Researcher: Which surface of the target does this nanobody cover? The target is a bacterial UPF0033 domain-containing protein, possibly just one domain of it.

Target sequence: MTAQTDPQLDTANITPDYNLEIFGESCPYPAVATLEAMESLKKGEILEVVTDCGQSINNIPPDARNHGYTMLSIEQNGPHIRYLIRR

Starting nanobody: EVQLVESGGGLVQPGGSLRLSCAASGFIFRHYPMGWFRQAPGQEREFVALIRSGSGITDYEDSAKGRFTISRDNAKNTVYLQMNSLKPEDTGVYFCAAALITSRYAEHYDYWGQGTQVTVSS

This is the structural model for those sequences.
Amino acid sequence: MTAQTDPQLDTANITPDYNLEIFGESCPYPAVATLEAMESLKKGEILEVVTDCGQSINNIPPDARNHGYTMLSIEQNGPHIRYLIRR
Amino acid sequence: EVQLVESGGGLVQPGGSLRLSCAASGFIFRHYPMGWFRQAPGQEREFVALIRSGSGITDYEDSAKGRFTISRDNAKNTVYLQMNSLKPEDTGVYFCAAALITSRYAEHYDYWGQGTQVTVSS
Repeated sequence: MTAQTDPQLDTANITPDYNLEIFGESCPYPAVATLEAMESLKKGEILEVVTDCGQSINNIPPDARNHGYTMLSIEQNGPHIRYLIRR
Repeated sequence: EVQLVESGGGLVQPGGSLRLSCAASGFIFRHYPMGWFRQAPGQEREFVALIRSGSGITDYEDSAKGRFTISRDNAKNTVYLQMNSLKPEDTGVYFCAAALITSRYAEHYDYWGQGTQVTVSS
């Protein structure tokens, strides 16, 4: 599954407002938790999501698009995937 | 049925130390960032410290840095606040709280304990 990112964004300069870490859980729990967390953000705020569920790439990016959120970054570091999502 | 139960508060002289504990039940503890907040009479709850669920990264309000240490033991479902070099300004009710996201803002915390009183006075 190809994740949607904005190639014009410089994610090195983005500091997330909040963080969500989900380790040791099977999909689709990371995606469910991500959607719940995004409800608590104000417009324009950025959530960092880190999970060790590789299949989250099939859930989190489509969920963000379906809810009108902006996927600013997707970065895979070994067993972890890091998402930056703007409300 | 979520419960957060604080303990370890008390009366202490300036410069003293206290260790607060917060025992958690009714939710999957390792998924939740945990925080400590304090409230003095007539004031809003103020952020004191937090600890992330996965990475264990901590954050502190300015006056607590160097004096307070938050830690967690996921095997015991417990979060701790070690408070050293206590000052009268630290007086208040200390609340343990749990949130889905890591945040300094009380409104993001879904679960709260009943609080434990900390009094720092000579």

Modeller: It covers a strand, the loop after it and a neighbouring helix. With each chain numbered sequentially, not by an antibody scheme, the target's strand presents Y18, N19, L20 and E21, its loop E25, and its helix Y29, E36 and A37. All the structures and binding outcomes here are computed, not measured.

The nanobody's CDR1 meets target E25 and Y29, CDR2 gathers around target E21, and CDR3 lies across the strand and helix. Each step is compared with the baseline, the best design up to that point.

Researcher: What does R52G/Y105F do to the starting design?

Modeller: It comes out far behind in the prediction. In CDR2, R52 rests against target N19 and E21 and forms salt bridges with target E21 and E48, while Y105 in CDR3 touches target Y18. The variant has no reliably placed complex. Glycine removes a whole side chain and phenylalanine only a hydroxyl, so R52G is the likelier cause, but this step cannot separate them.

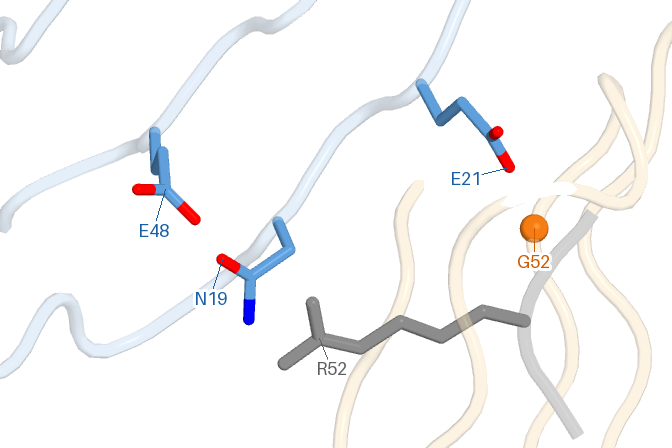
R52G near target N19, E21 and E48, with the old side chain gray, the new one orange and target residues blue. Throughout, dashed lines are the polar contacts of just the one model drawn; the description keeps to bonds found in a majority of the models.

Researcher: And H31R, in CDR1?

Modeller: The calculation strongly favors it, and it becomes the baseline. H31 hydrogen-bonds to target E25 and lies against both E25 and Y29. Arginine keeps that packing and makes a salt bridge with E25, plausibly because it is reliably positive where histidine is mostly neutral. The gain comes even though binder R52 loses its bridge to target E48.

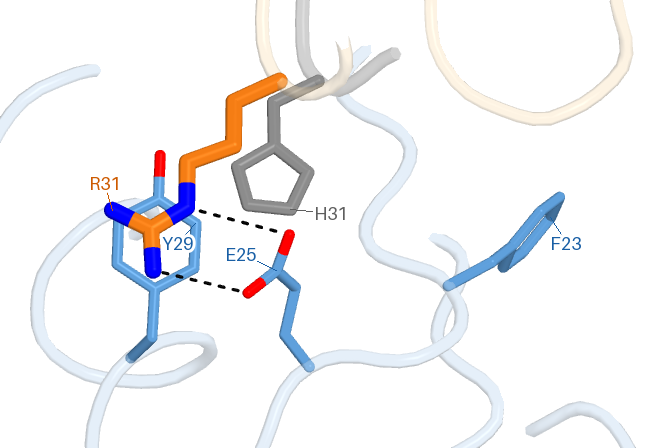
H31R with target F23, E25 and Y29.

Researcher: How does I101L/H108Y fare in CDR3?

Modeller: It underperforms badly in silico and is dropped. I101 sits against target Y18 and A37, and H108 also touches Y18. Leucine branches differently and tyrosine is larger than histidine, so the fit around that ring may suffer, but the modelled complex is too uncertain to show new contacts.

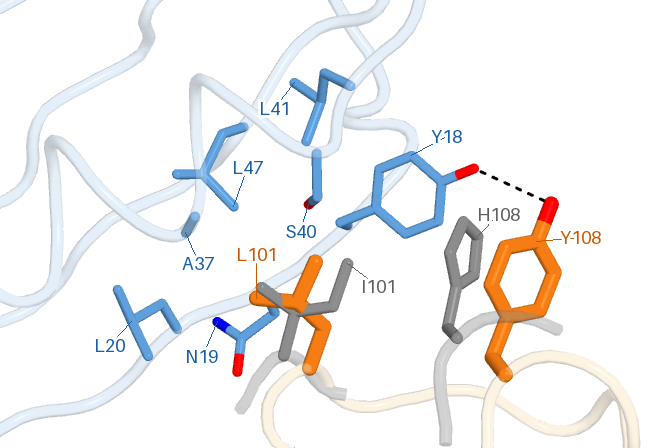
I101L/H108Y amid target Y18, N19, L20, A37, S40, L41 and L47.

Researcher: What about S53N, in CDR2?

Modeller: It comes out far ahead and joins R31 in the baseline. Serine and asparagine both hydrogen-bond to the backbone of target E21, so the local contact does not explain the gain. Elsewhere, binder L100 gains packing against target A33, T102 loses a hydrogen bond to target N19, and binder D110 approaches the like-charged target E36. The binder may be settling slightly differently.

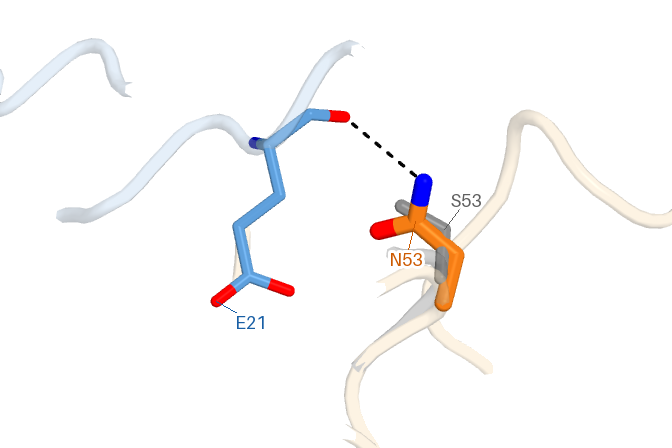
S53N beside target E21.

Researcher: What happens with T102N, in CDR3?

Modeller: The calculation disfavors it, so threonine stays. Both residues touch target N19 and pair with it backbone to backbone. Asparagine adds a hydrogen bond to the N19 backbone, and binder R52 gains one to N19 too. These contacts leave the setback unexplained, a reminder that extra hydrogen bonds need not improve predicted binding.

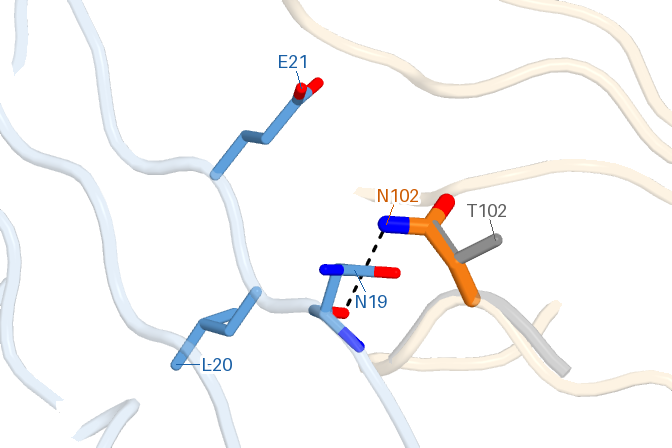
T102N with target N19, L20 and E21.

Researcher: And R52S?

Modeller: It falls far behind the baseline. Serine hydrogen-bonds to target E21 but gives up arginine's salt bridge and its packing against target N19 and E21. Binder L100 also loses contact with target L20 and A33, although T102 gains hydrogen bonds to N19. Serine is probably too short to cover this part of the strand.

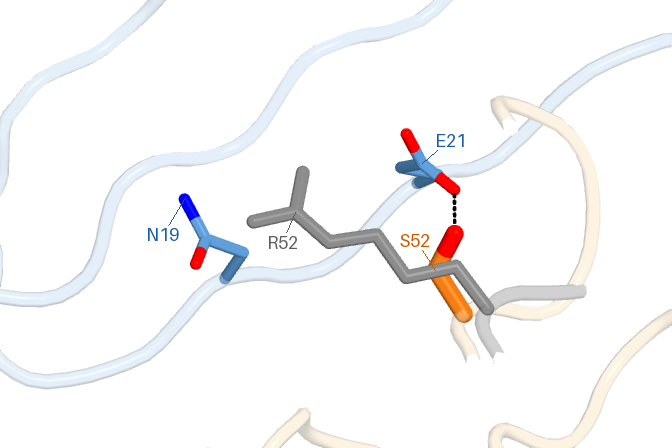
R52S next to target N19 and E21.

Researcher: What does the reversal R31H do?

Modeller: It underperforms in silico, and arginine is retained. Histidine still lies against target E25 and Y29 and hydrogen-bonds to both, but the salt bridge is gone. Together with H31R, this suggests that the acidic loop prefers a charged partner to a merely polar one.

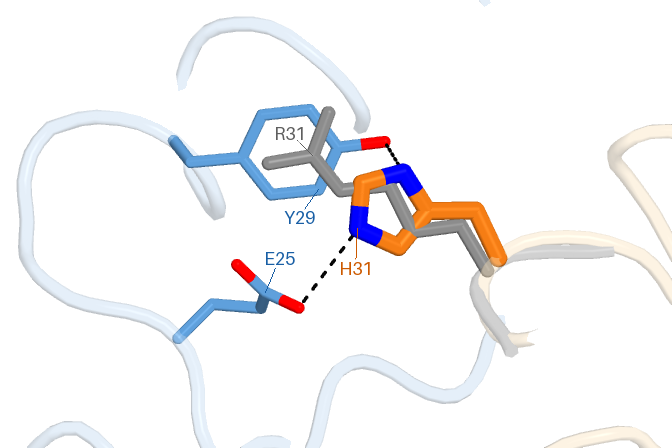
R31H beside target E25 and Y29.

Researcher: How about R52W/Y105M?

Modeller: It comes out about level, so the baseline is unchanged. Tryptophan covers target N19 and E21 without a salt bridge, methionine takes over the contact with target Y18, and binder T102 gains hydrogen bonds to N19. A broad side chain at 52 may therefore stand in for a charged one, though the two mutations could be offsetting each other.

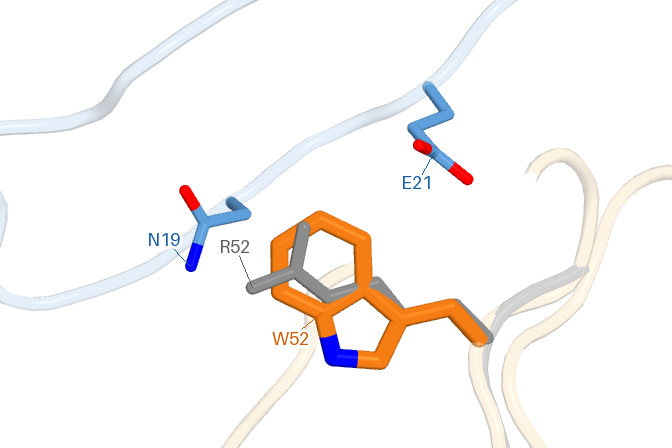
R52W with target N19 and E21.

Researcher: What is the result for R30N/T102F?

Modeller: The pair is strongly disfavored by the calculation. In CDR1, R30 forms a salt bridge with target E25, whereas asparagine makes no lasting contact. F102 keeps the backbone bond to target N19 and extends its packing to target E21. The lost charge pair could be responsible, as could a bulky ring beside polar residues.

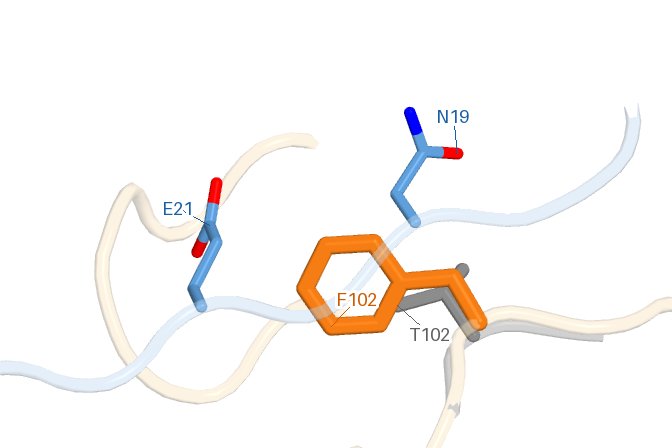
T102F near target N19 and E21.

Researcher: And R31N/N53P?

Modeller: It lands far behind in the prediction, with no dependable binding arrangement. In the baseline, R31 bridges to target E25 and leans on target Y29, while N53 hydrogen-bonds to the backbone of target E21. Asparagine at 31 lacks the charge and reach, and proline cannot donate a hydrogen bond and restricts the loop. Either might unsettle the interface.

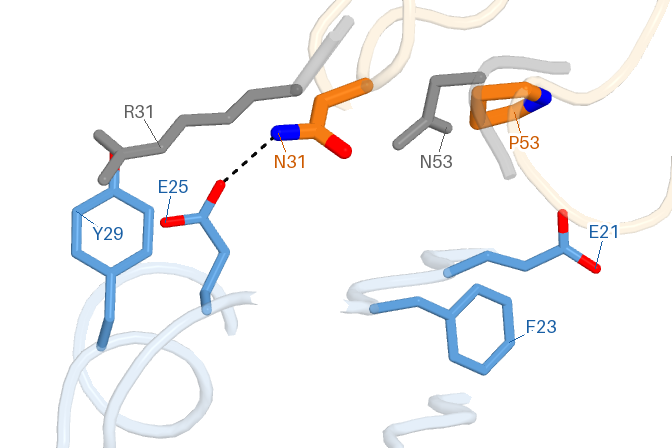
R31N/N53P with target E21, F23, E25 and Y29.

Researcher: What does R52Q give?

Modeller: It underperforms, so R52 stays. Glutamine still touches target E21 but loses the salt bridge and the contact with target N19. Serine also misses N19, while tryptophan reaches it, which suggests that spanning both strand residues is what this position contributes.

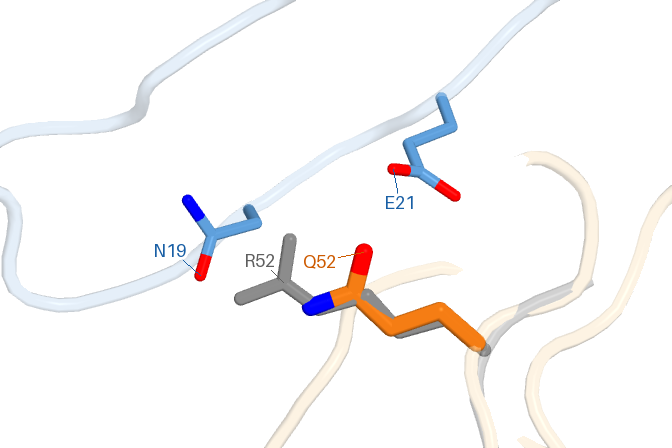
R52Q beside target N19 and E21.

Researcher: And T102S?

Modeller: The calculation has no real preference, and T102 remains. Serine loses the packing against target N19 but preserves the backbone-to-backbone hydrogen bond. Threonine's methyl group apparently adds little here.

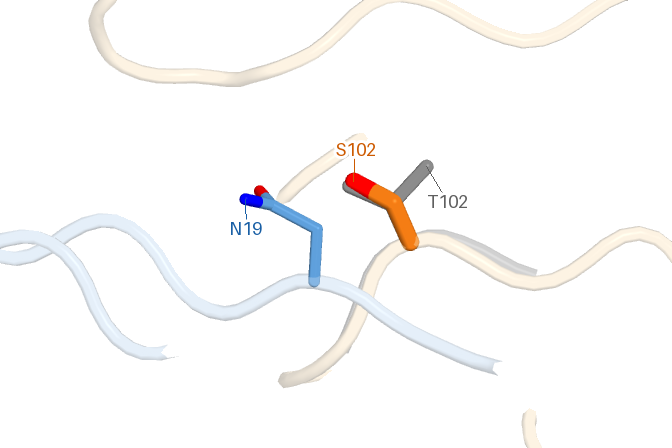
T102S next to target N19.

Researcher: How does P33V/T102N compare?

Modeller: It outperforms the baseline in silico, and both mutations are carried forward. Binder position 33, in CDR1, has no stable target contact as proline or valine. N102 keeps the backbone pairing with target N19, adds a hydrogen bond to that backbone and reaches target Y18. Binder L100 meanwhile loses its contacts with target L20, A33 and A37.

Since T102N alone is disfavored, valine appears to make the difference, by itself or in concert with asparagine. It may alter how the loops sit, but the contacts do not establish that.

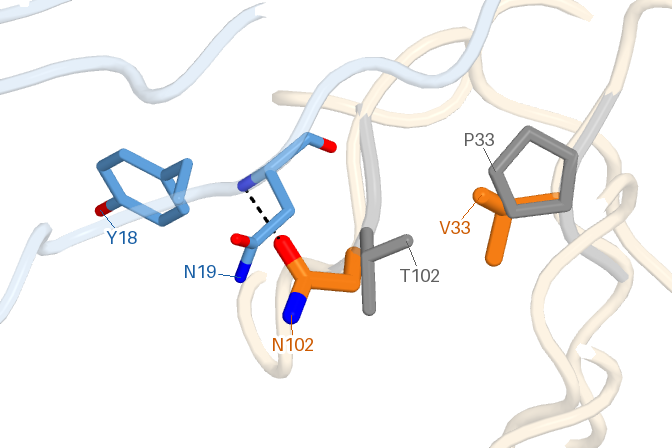
P33V/T102N with target Y18 and N19.

Researcher: What does N102A do from there?

Modeller: The two are roughly tied in the prediction, and N102 is kept. Alanine gives up the extra hydrogen bond and the contact with target Y18, which binder Y105 now touches. It still lies against target N19 and pairs with its backbone. As with serine, the main chain seems to do most of the work.

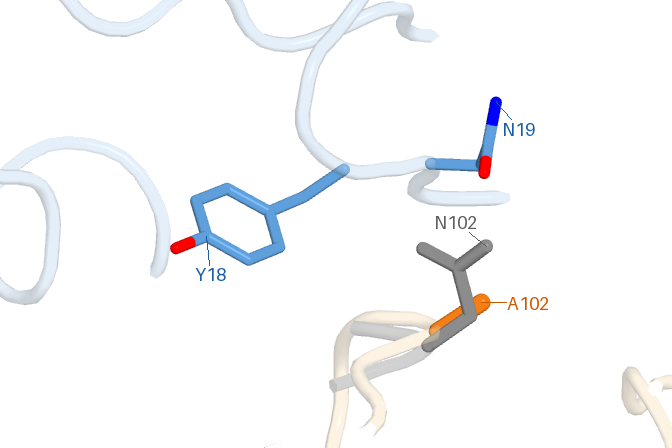
N102A near target Y18 and N19.

Researcher: What about L100N, in CDR3?

Modeller: It comes out behind. Leucine rests against E36 on the target helix, while asparagine only grazes target N19, L20, A33, E36 and A37. Much of that patch is nonpolar, so an amide probably gets little in return for shedding its water.

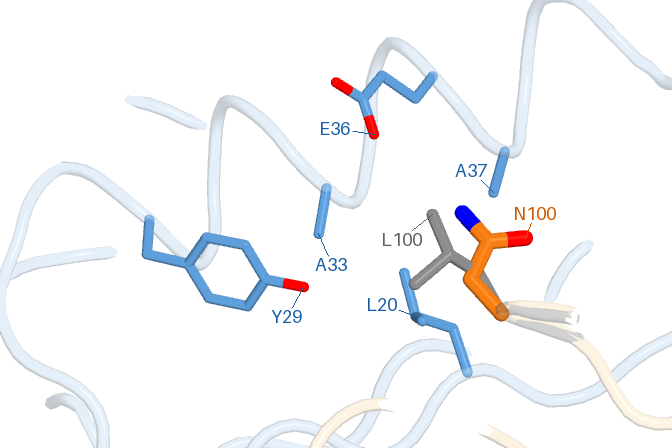
L100N among target L20, Y29, A33, E36 and A37.

Researcher: And R31H/N102T?

Modeller: The calculation disfavors it heavily. Histidine again trades the salt bridge with target E25 for hydrogen bonds to target E25 and Y29. Threonine holds the backbone pairing with target N19 but no longer reaches target Y18, and binder H108 loses a hydrogen bond to the backbone of target S40. R31H is unfavorable alone and probably contributes, but the share due to N102T is unclear.

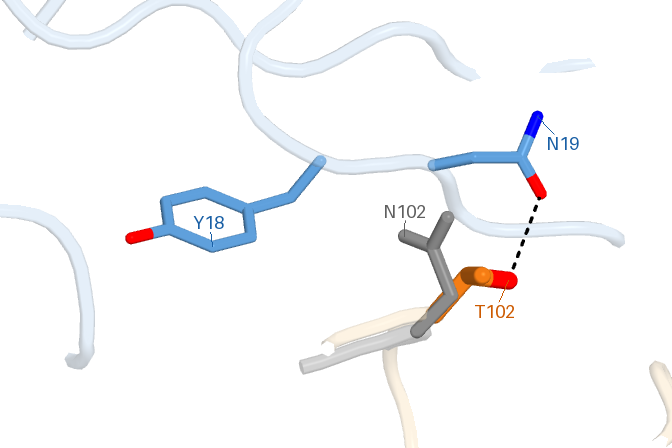
N102T beside target Y18 and N19.

Researcher: How does R31H/H108D turn out?

Modeller: It underperforms by a wide margin. Position 31 loses its salt bridge as before. H108 lies against target Y18 and S40 and bonds to the S40 backbone, whereas aspartate hardly reaches either. Binder L100 also leaves target E36, and N102 loses its backbone pairing with target N19. A short acidic residue may unseat CDR3 on this acidic surface, though H108D is not isolated here.

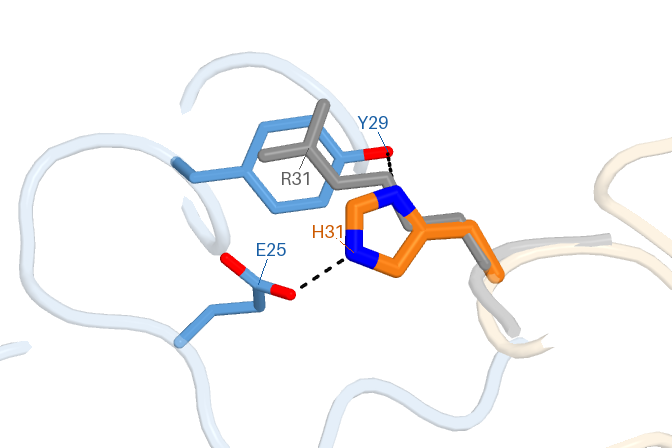
R31H with target E25 and Y29.

Researcher: What happens with N53Y/L100A?

Modeller: It trails far behind in the prediction, and its placement on the target is unreliable. The baseline uses N53 to bond to the backbone of target E21 and L100 to contact target E36. Tyrosine may crowd the strand while alanine falls short of the helix, but neither effect can be confirmed.

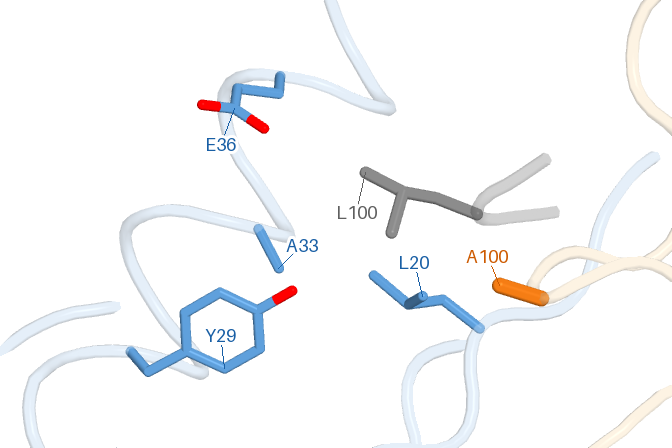
L100A near target L20, Y29, A33 and E36.

Researcher: And N53G/N102I?

Modeller: It is strongly disfavored, and the baseline stands. Glycine loses the bond to the backbone of target E21, and its neighbours suffer too: binder G54 loses its own bond to E21, and R52 no longer touches target N19. Isoleucine keeps the backbone pairing with N19 and packs against E21, as phenylalanine does, while binder H108 loses its bond to target S40. A looser CDR2, hydrophobic bulk at 102, or both could account for the result.

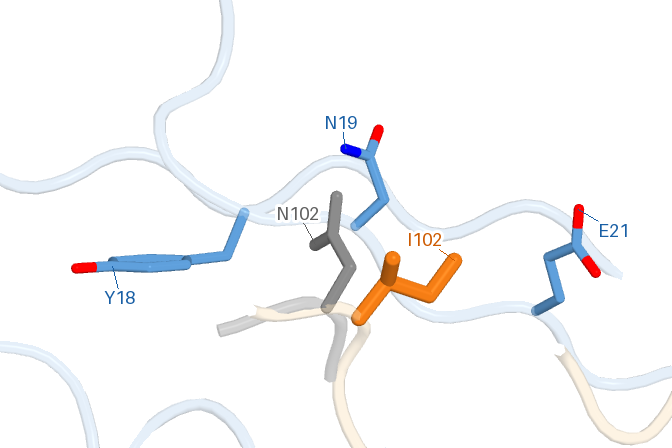
N102I with target Y18, N19 and E21.

Researcher: Which design ranks best overall?

Modeller: The one carrying H31R/P33V/S53N/T102N. It comes out far ahead of the start in the prediction, with a confidently modelled interface.

Its sequence is: EVQLVESGGGLVQPGGSLRLSCAASGFIFRRYVMGWFRQAPGQEREFVALIRNGSGITDYEDSAKGRFTISRDNAKNTVYLQMNSLKPEDTGVYFCAAALINSRYAEHYDYWGQGTQVTVSS

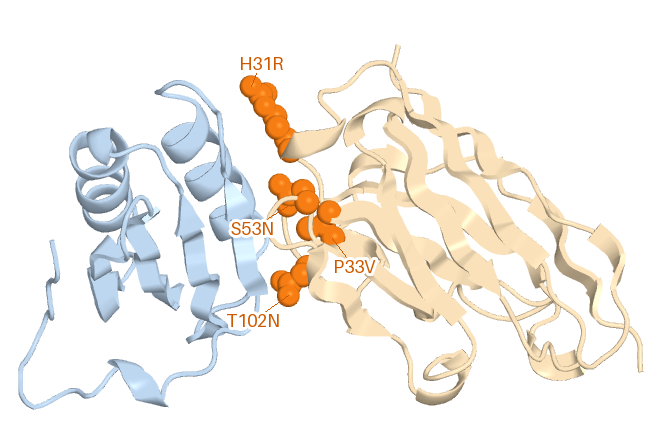
The whole final complex, with the target pale blue, the binder pale orange and side chains that differ from the start as orange spheres.

Researcher: So what does this target want from a binder?

Modeller: At target E25, the predictions favor positive charge, supplied by binder R30 and R31, with the clearest evidence for R31, which also lies against target Y29. Along the strand, they favor a side chain at binder position 52 large enough to span target N19 and E21: arginine, or possibly tryptophan. Next to it they favor N53, which joins G54 and S55 in hydrogen bonding to target E21.

In CDR3, the preferred design sets L100 against the helix and surrounds target Y18 with I101, N102, S103 and H108, the histidine also reaching target S40. Position 102 pairs with target N19 through its backbone and tolerates small side chains. Valine at binder position 33 is favored alongside N102, despite having no steady contact of its own.

The predictions argue against histidine at 31, serine or glutamine at 52 and asparagine at 100. On the weaker evidence of paired mutations, they also discourage removing the charge at 30, putting glycine, proline or tyrosine at 53, adding hydrophobic bulk at 102, and replacing I101 or H108.